How can a nanobody grip a surface where greasy and charged side chains lie side by side? The site on this target, a DUF35 domain-containing protein from Sphingosinicella, mixes leucines and cysteines with arginines across loops and neighboring strands. A binder must cover the nonpolar parts without stranding polar groups away from water. All complex structures here were predictions, and every effect on binding was inferred from them, not measured.

Target sequence: MTIHLQTCTACGAHQYPERDLCRTCLSDALVRTENDGRGRLIAATTLHRSLEPDTALPLRIGTVALDADVRVIAFLGDGVQPGDRVALKAAADAEQNQVFTAEKDPADA

Starting nanobody: QVQLQESGGGLVQAGGSLRLSCAASGSTSSIDRSGWYRQAPGKEREFVAGISRDDETYYADSVKGRFTISRDNDTVYLQMNSLKPEDTAVYYCAALAYIGGSYYDLEPYWGQGTQVTVSS

This is the structural model for those sequences.
């Protein structure tokens, strides 16, 4: 399963979320590209409360540094720890924005 | 917030030079990127040049080697050399600035534009 990022065709930088201008070079030459969603979990935290009534608790989230040099927030699969290689899965929210979940990368098991 | 004010536009003969300035005011410490766009009559606005807070510079292919972007504190300059009639346009200063404390709250601001006319 792949995720989507923006890629600037003028400077080659990747970014997320989608914006009108490249945050690196200021060009508007941005296209949506597929990405393998591989990276490393660099920080994790645990949520003990949620406003969503059906959310299982405690809920783990973290910051993933993608190989494309983009940082994203993801929900964490069981046993995923900072330092682990991860692969992201994406689901759509009600506004069709990507919601990421990070699982331990099976290629590095 | 951030306000941008361009100056230095005018009429110049082909082969000539002009220097545009963009003065920023307001929350200028929140500016992360600055640059120039231009819009010629009947055309869409196009990227010209950009500069980062660390003075990394970026240029559209059509102006490389002729235009130089630079920055001195809250003022950004565009030195335009070897001007051609096709450089005739309204030039807009642009900036990306943070609104709030989030990595993701980077928003664009635009100046009112300054006219550059290059006669043959």
């Amino acid at each position: 399963m792949t995720i989507h990022l923006q890629t600037c065709t003028a400077c080659g930088a990747h970014q997320y979320p989608e914006r009108d201008l490249c945050r690196t070079c200021l060009s508007d030459a941005l296209v949506r590209t597929e990405n393998d969603g591989r990276g490393r979990l660099i920080a994790a935290t645990t949520l003990h409360r949620s406003l969503e009534p059906d959310t299982a608790l405690p809920l783990r989230i973290g910051t993933v540094a993608l190989d494309a040099d983009v940082r994203v927030i993801a929900f964490l699969g069981d046993g995923v720890q900072p330092g682990d290689r991860v692969a992201l899965k994406a689901a759509a929210d009600a506004e069709q924005n990507q919601v990421f979940t990070a699982e331990k990368d099976p290629a590095d098991a | 917030q951030v306000q941008l004010q361009e100056s230095g536009g005018g009429l110049v003969q082909a082969g000539g030079s002009l220097r545009l300035s963009c003065a920023a005011s307001g929350s200028t410490s929140s500016i992360d990127r600055s640059g120039w766009y231009r819009q010629a009559p009947g055309k869409e606005r196009e990227f010209v040049a950009g500069i980062s807070r660390d003075d990394e510079t970026y240029y559209a292919d059509s102006v490389k080697g002729r235009f130089t972007i630079s920055r001195d504190n809250d003022t950004v300059y565009l030195q335009m050399n070897s001007l051609k009639p096709e450089d005739t346009a309204v030039y807009y200063c642009a900036a990306l600035a943070y609104i709030g404390g989030s990595y993701y709250d980077l928003e664009p601001y635009w100046g009112q534009g300054t006219q550059v006319t290059v006669s043959s």

Residues are numbered sequentially along each chain, not by an antibody scheme. The starting nanobody served as the first parent sequence.

The first variant combined Asp32Gln and Ser34Val in CDR1 with Tyr98Trp in CDR3, and was a far poorer predicted binder. Tyr98 had hydrogen-bonded to the target's Arg23, while the other two only grazed the site. The variant could not be placed reliably, leaving the cause open.

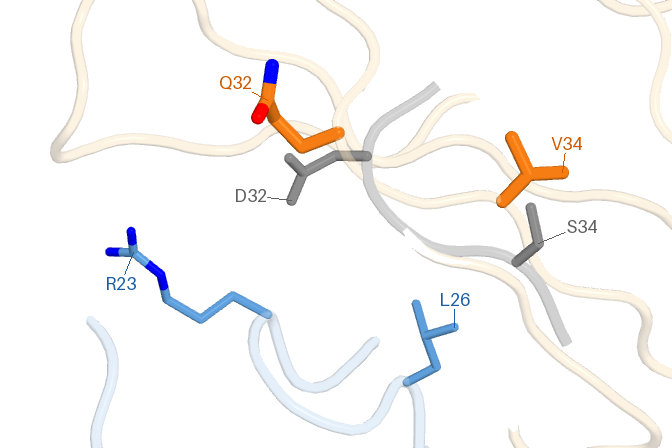
Ser34Val and Asp32Gln are shown near target Arg23 and Leu26, with old side chains gray, new ones orange and target residues blue. These views use one predicted model apiece and draw its polar contacts as dashes; the text goes by what most predictions agree on, which may be fewer bonds.

Asp32Asn, with Leu96His and Tyr98Lys in CDR3, was strongly disfavored by the calculation, and no dependable complex emerged. Leu96 had rested against the target's Leu21 and Leu26. Polar histidine may have suited these leucines poorly, and lysine may have repelled target Arg23.

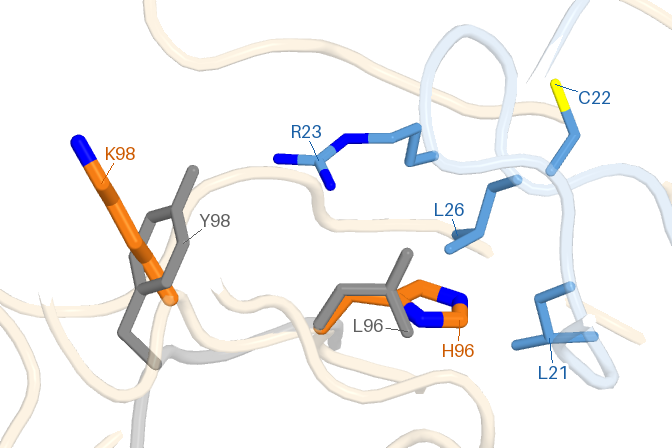
Leu96His and Tyr98Lys are overlaid on the parent's pose beside target Leu21, Arg23 and Leu26.

Ser34Lys, Tyr58Asp in CDR2 and Pro108Lys in CDR3 together came out far behind in the prediction. The binding mode became uncertain. All three put charges near uncharged target residues: position 34 by Leu26, position 108 by Leu21, and position 58 where tyrosine had covered Thr24 and Cys25.

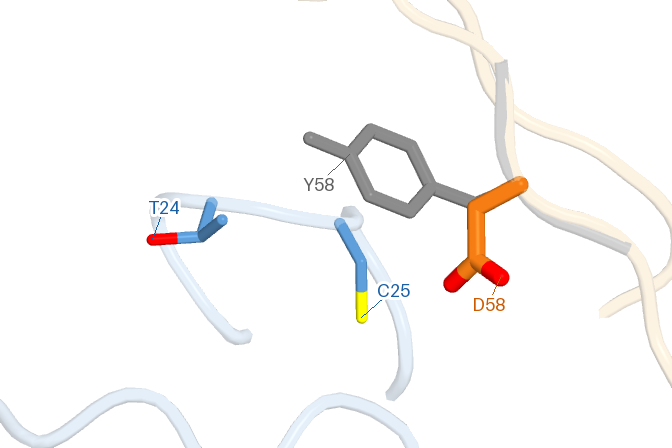
Tyr58Asp is overlaid on the parent's pose by target Thr24 and Cys25.

Combining Arg33Gly in CDR1 with Ser34Asp and Leu96Val was expected to hurt greatly, and yielded no trustworthy structure. Arg33 had hydrogen-bonded to the target backbone at Arg23 and Thr24 and leaned on Thr24. Glycine offered no side chain in its place, and aspartate brought charge near target Leu26; either could have contributed.

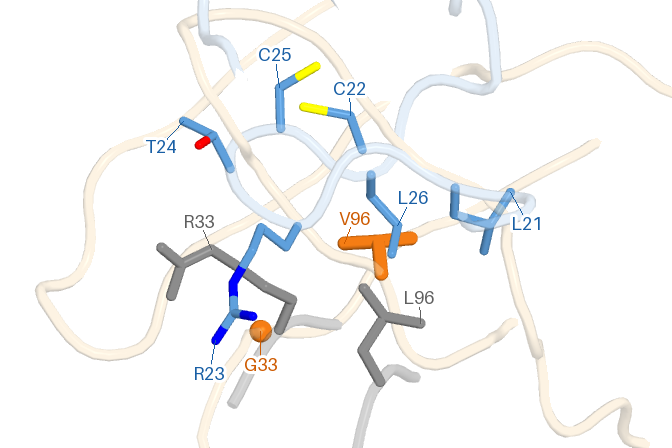
Leu96Val and Arg33Gly are overlaid on the parent's pose along target Leu21 through Leu26.

The CDR3 pair Tyr103Glu and Tyr104Ala made a poorer predicted binder. Glu103 kept a backbone hydrogen bond to the target's Arg23 but lost the ring's contact with it. Ala104 gave up tyrosine's contact with target Pro17 and its hydrogen bonds to Arg19 and Arg71. Removing both rings probably left too little surface engaged.

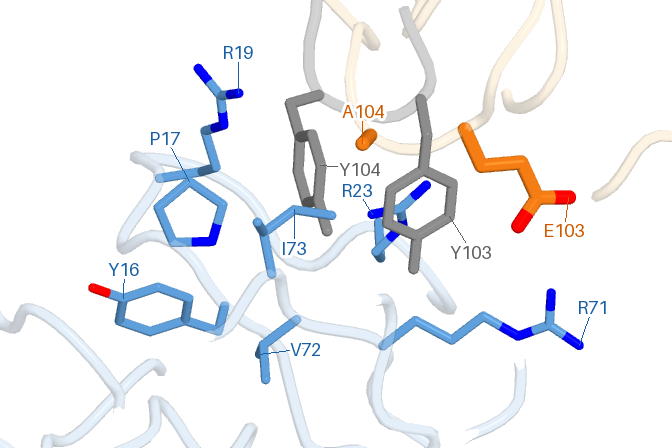
Tyr104Ala and Tyr103Glu appear with target Pro17, Arg19, Arg23 and Arg71.

The calculation disfavored Tyr103Leu, Leu106Gln and Pro108Val, all in CDR3. Val108 settled against the target's Leu21, but Leu103 disengaged and Gln106 only brushed Arg23, which leucine had covered. Arginine has a hydrocarbon stem as well as a charge, and uncovering it may have outweighed the gain.

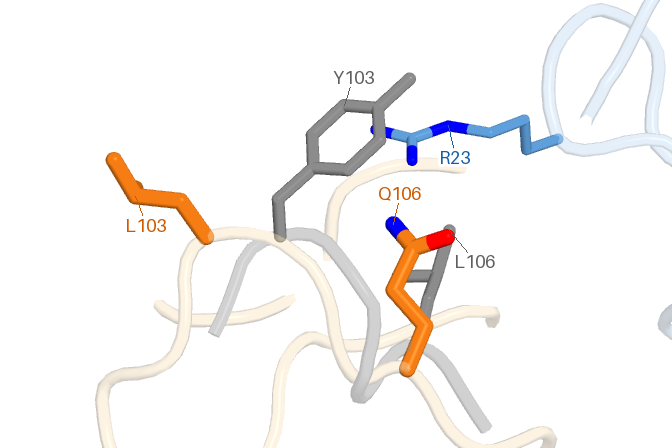
Leu106Gln and Tyr103Leu are shown beside target Arg23.

Glu56Asp in CDR2 with Tyr104Phe came out ahead in the prediction and became the parent sequence. Position 56 made no lasting contact before or after. Lacking the hydroxyl, the ring at 104 moved onto the target's Thr63, Arg71, Val72 and Ile73, a strand surface suited to a nonpolar group. The binder's Tyr103 gained a hydrogen bond to target Arg71's backbone, and its Glu107 a salt bridge to Arg19. Phenylalanine was the likelier cause, though it was not tested alone.

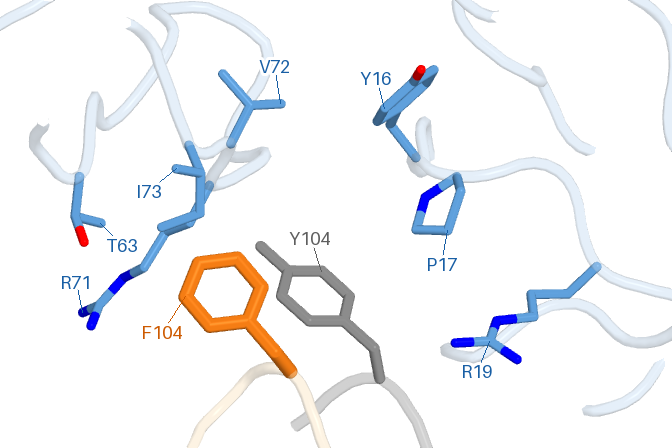
Tyr104Phe is shown among target Pro17, Arg19, Thr63, Arg71, Val72 and Ile73.

Tyr58Asn with Tyr103Arg was expected to hurt badly, and the complex could not be modelled with confidence. Tyr58 had covered the target's Cys11 and Cys25, and Tyr103 had lain against its Arg23 and Arg71, where another positive charge would probably be repelled.

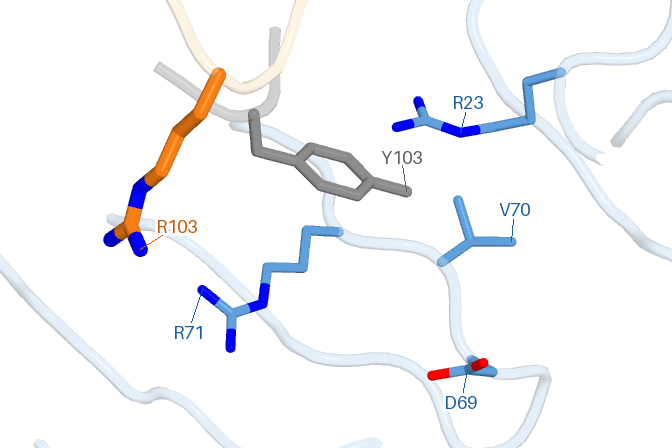
Tyr103Arg appears with target Arg23, Asp69, Val70 and Arg71.

A much poorer predicted binder resulted from Tyr103Lys and Leu106Met. Methionine still covered the target's Arg23, but Lys103 lost hold of both Arg23 and Arg71, pointing to position 103 as the main liability. A new salt bridge from binder Asp105 to target Arg19 did not compensate.

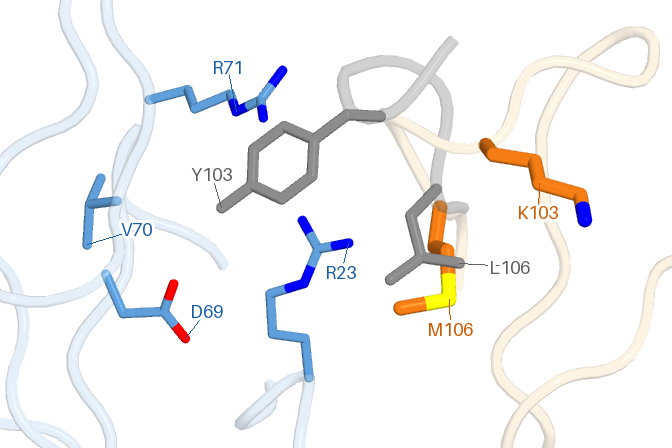
Tyr103Lys and Leu106Met are shown near target Arg23 and Arg71.

Tyr58Met, paired with Ala94Val at the base of CDR3, fell behind in the prediction. Met58 kept the target's Cys25 but not Cys11, and Val94 reached Leu21. Farther away, the binder's Tyr98 and Tyr103 lost their hydrogen bonds to target Arg23 while Phe104 gained one. These mixed changes did not clearly explain the outcome.

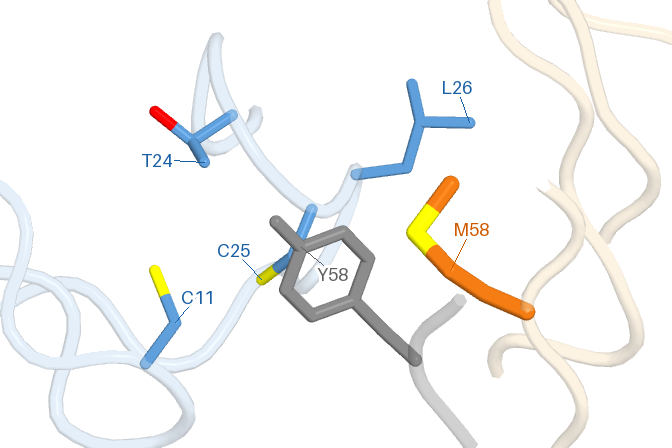
Tyr58Met is shown against target Cys11, Thr24, Cys25 and Leu26.

Gly35Ser in CDR1, with Gly50Ser and Tyr58Asp in CDR2, was heavily disfavored by the calculation, with no credible placement. Both glycines had sat close to the target's Leu26, where even serine might crowd the fit. Aspartate again replaced a ring lying on target Cys25.

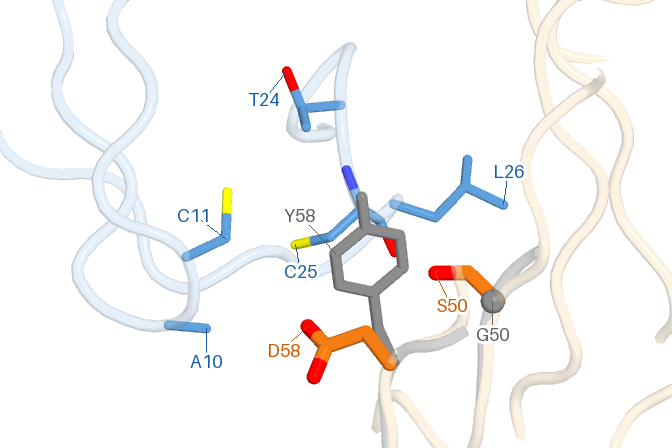
Tyr58Asp and Gly50Ser are overlaid on the parent's pose near target Cys11, Cys25 and Leu26.

Arg33Val, Leu96Ala and Pro108Phe produced a better predicted binder, and all three were carried forward. Val33 traded arginine's hydrogen bonds for close contact with the target's Thr24, Cys25 and Leu26. Ala96 largely withdrew, while Phe108 spread across target Arg19, Leu21 and Leu26, perhaps using the vacated room. The binder's Leu106 gained a backbone hydrogen bond to target Arg19, while Tyr98 and Tyr103 lost theirs to Arg23. Better nonpolar fit appeared to outweigh the lost bonds.

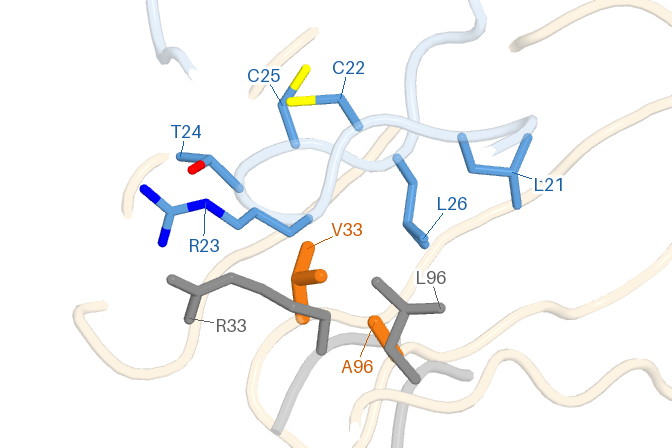
Arg33Val and Leu96Ala are shown along target Leu21 through Leu26.

Ser52Asn in CDR2 plus Phe108Ile was expected to hurt. Position 52 merely skimmed the target's Thr24 either way. Ile108 retained target Leu21 but lost Arg19 and Leu26, suggesting that the ring's breadth mattered as well as its hydrophobicity.

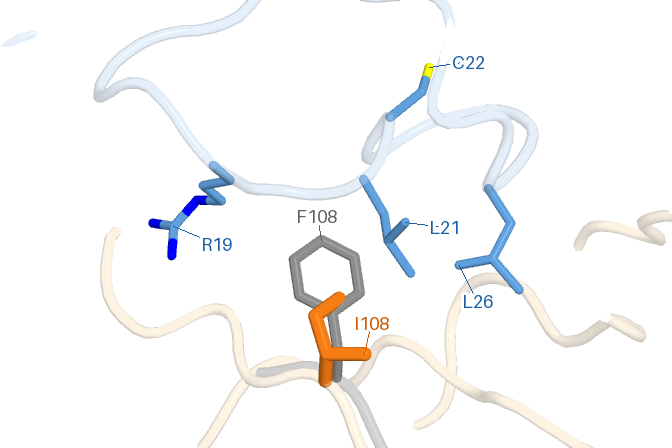
Phe108Ile appears with target Arg19, Leu21, Cys22 and Leu26.

With Tyr103Lys and Phe104Gln, the nanobody came out behind in the prediction. Lys103 made a backbone hydrogen bond to the target's Arg23 but surrendered tyrosine's contacts with Arg71. Polar Gln104 hardly reached the strand surface that phenylalanine had covered, probably adding to the loss.

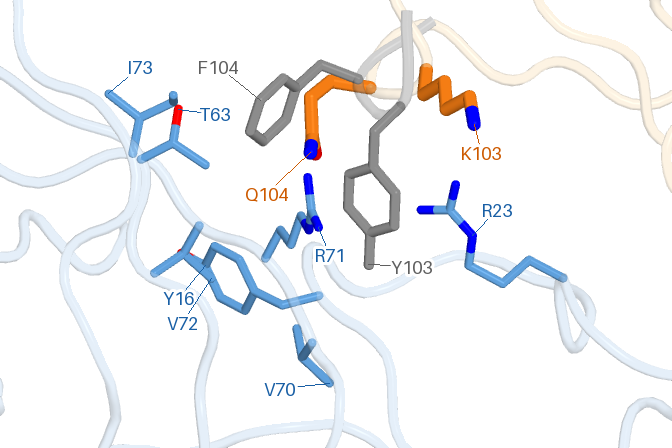
Phe104Gln and Tyr103Lys are shown with target Arg23, Thr63, Arg71, Val72 and Ile73.

The calculation favored Tyr58Leu, Ala94Val and Tyr98Glu, and this variant became the parent sequence. Tyr98 had by then only brushed the target's Arg23, whereas glutamate formed a salt bridge with it. Leu58 kept target Cys25 while losing Cys11, and Val94 met Leu26. The binder's Tyr103 regained its backbone hydrogen bond to target Arg23, and Phe108 extended to Cys22 and Arg23. Charge pairing plausibly helped, but no substitution was isolated, and Ala94Val had earlier appeared in a disfavored variant.

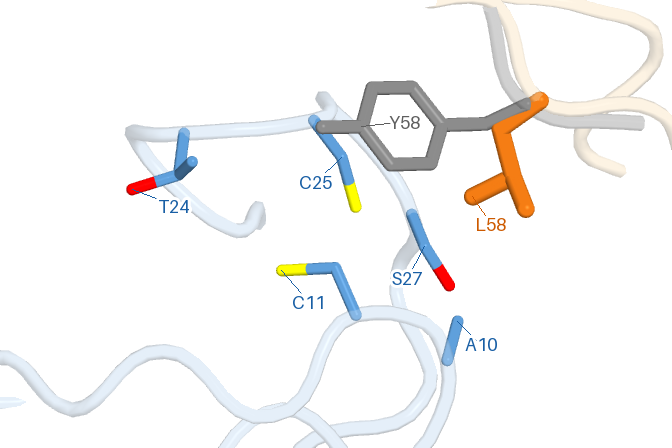
Tyr58Leu is shown near target Cys11, Thr24 and Cys25.

Ser34Pro, Phe104Pro and Leu106Phe came out far behind in the prediction. Pro104 touched the target's Arg71 and Ile73 but lost Thr63 and Val72. Phe106 lay on target Arg19 and Arg23 without the backbone hydrogen bond to Arg19. The binder's Glu98 salt bridge and Tyr103's bond to target Arg71 also disappeared. Pro34 remained marginal to the interface, but the prolines may have distorted the binder's backbone.

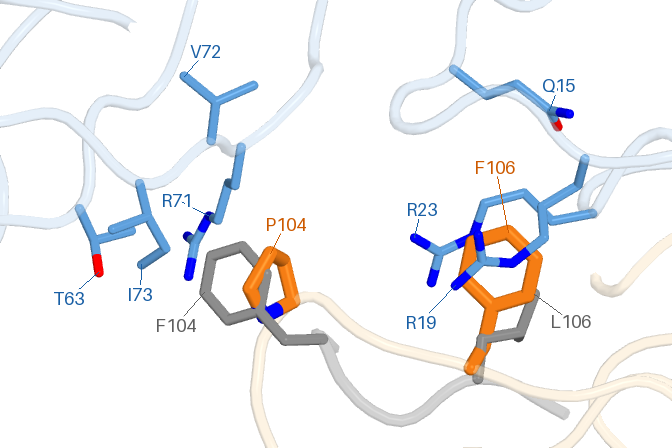
Phe104Pro and Leu106Phe appear with target Arg19, Arg23, Thr63, Arg71 and Ile73.

Gly50Lys, Glu98Gly and Tyr103Gln made a far poorer predicted binder. Gly98 could not pair with the target's Arg23, and Gln103 scarcely met it and lost Arg71. Lys50 reached target Cys25, but the binder's Val33 lost Thr24 and Cys25, possibly displaced by the added bulk.

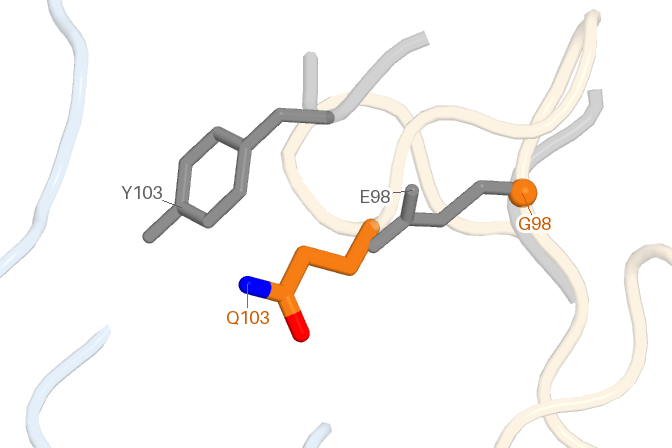
Tyr103Gln and Glu98Gly are shown with the parent overlaid on the new pose and no target residue close enough to draw.

Ser34Lys, Ala96Glu and Phe108Leu were expected to hurt severely, and left the binding mode unresolved. The variant put charges near the target's Leu26 and removed a ring that had spanned Arg19, Leu21, Cys22, Arg23 and Leu26. Their separate effects could not be distinguished.

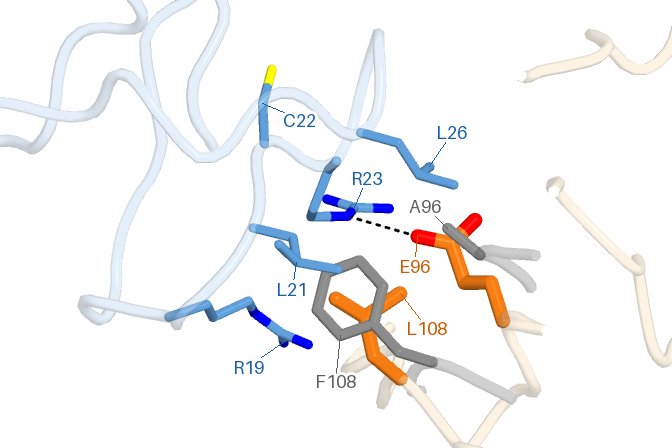
Phe108Leu and Ala96Glu are shown by target Arg19, Leu21, Arg23 and Leu26.

The best design carried Arg33Val, Glu56Asp, Tyr58Leu, Ala94Val, Leu96Ala, Tyr98Glu, Tyr104Phe and Pro108Phe. It was a far better predicted binder than the starting nanobody, with a confidently modelled interface.

Final nanobody: QVQLQESGGGLVQAGGSLRLSCAASGSTSSIDVSGWYRQAPGKEREFVAGISRDDDTLYADSVKGRFTISRDNDTVYLQMNSLKPEDTAVYYCVAAAEIGGSYFDLEFYWGQGTQVTVSS

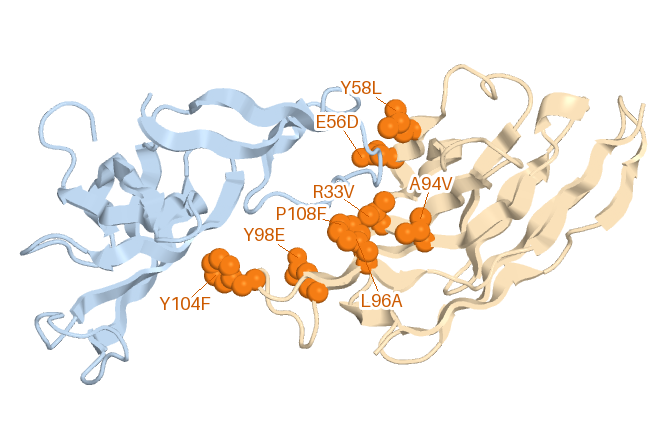
The whole final complex is shown with the target pale blue, the binder pale orange and side chains that differ from the start as orange spheres.

For this target, the predictions favored nonpolar cover over the loop from Leu21 to Leu26. The binder supplied it with Val33, Leu58, Val94 and a broad ring at 108 beside a small residue at 96. Its unchanged framework residues Tyr37, Phe47 and Trp110 added contact, with Tyr37 hydrogen-bonding to the target backbone at Leu26 and Asp28.

The target's Arg23 was best met by an acid at binder position 98, with Tyr103 and Leu106 lying along its side chain. Tyr103 also engaged target Arg71, while phenylalanine at 104 covered the strand surface of Thr63, Arg71, Val72 and Ile73.

The predictions disfavored every variant that replaced the binder's Tyr103, Ser34, Gly35 or Gly50, gave up the ring at 104 or Phe108, or put a polar side chain at 58 or 96. Since substitutions always came in groups, these are tendencies: keep charge off the target's leucines and cysteines, keep positive charge away from its arginines, and preserve the aromatic rings at 103, 104 and 108.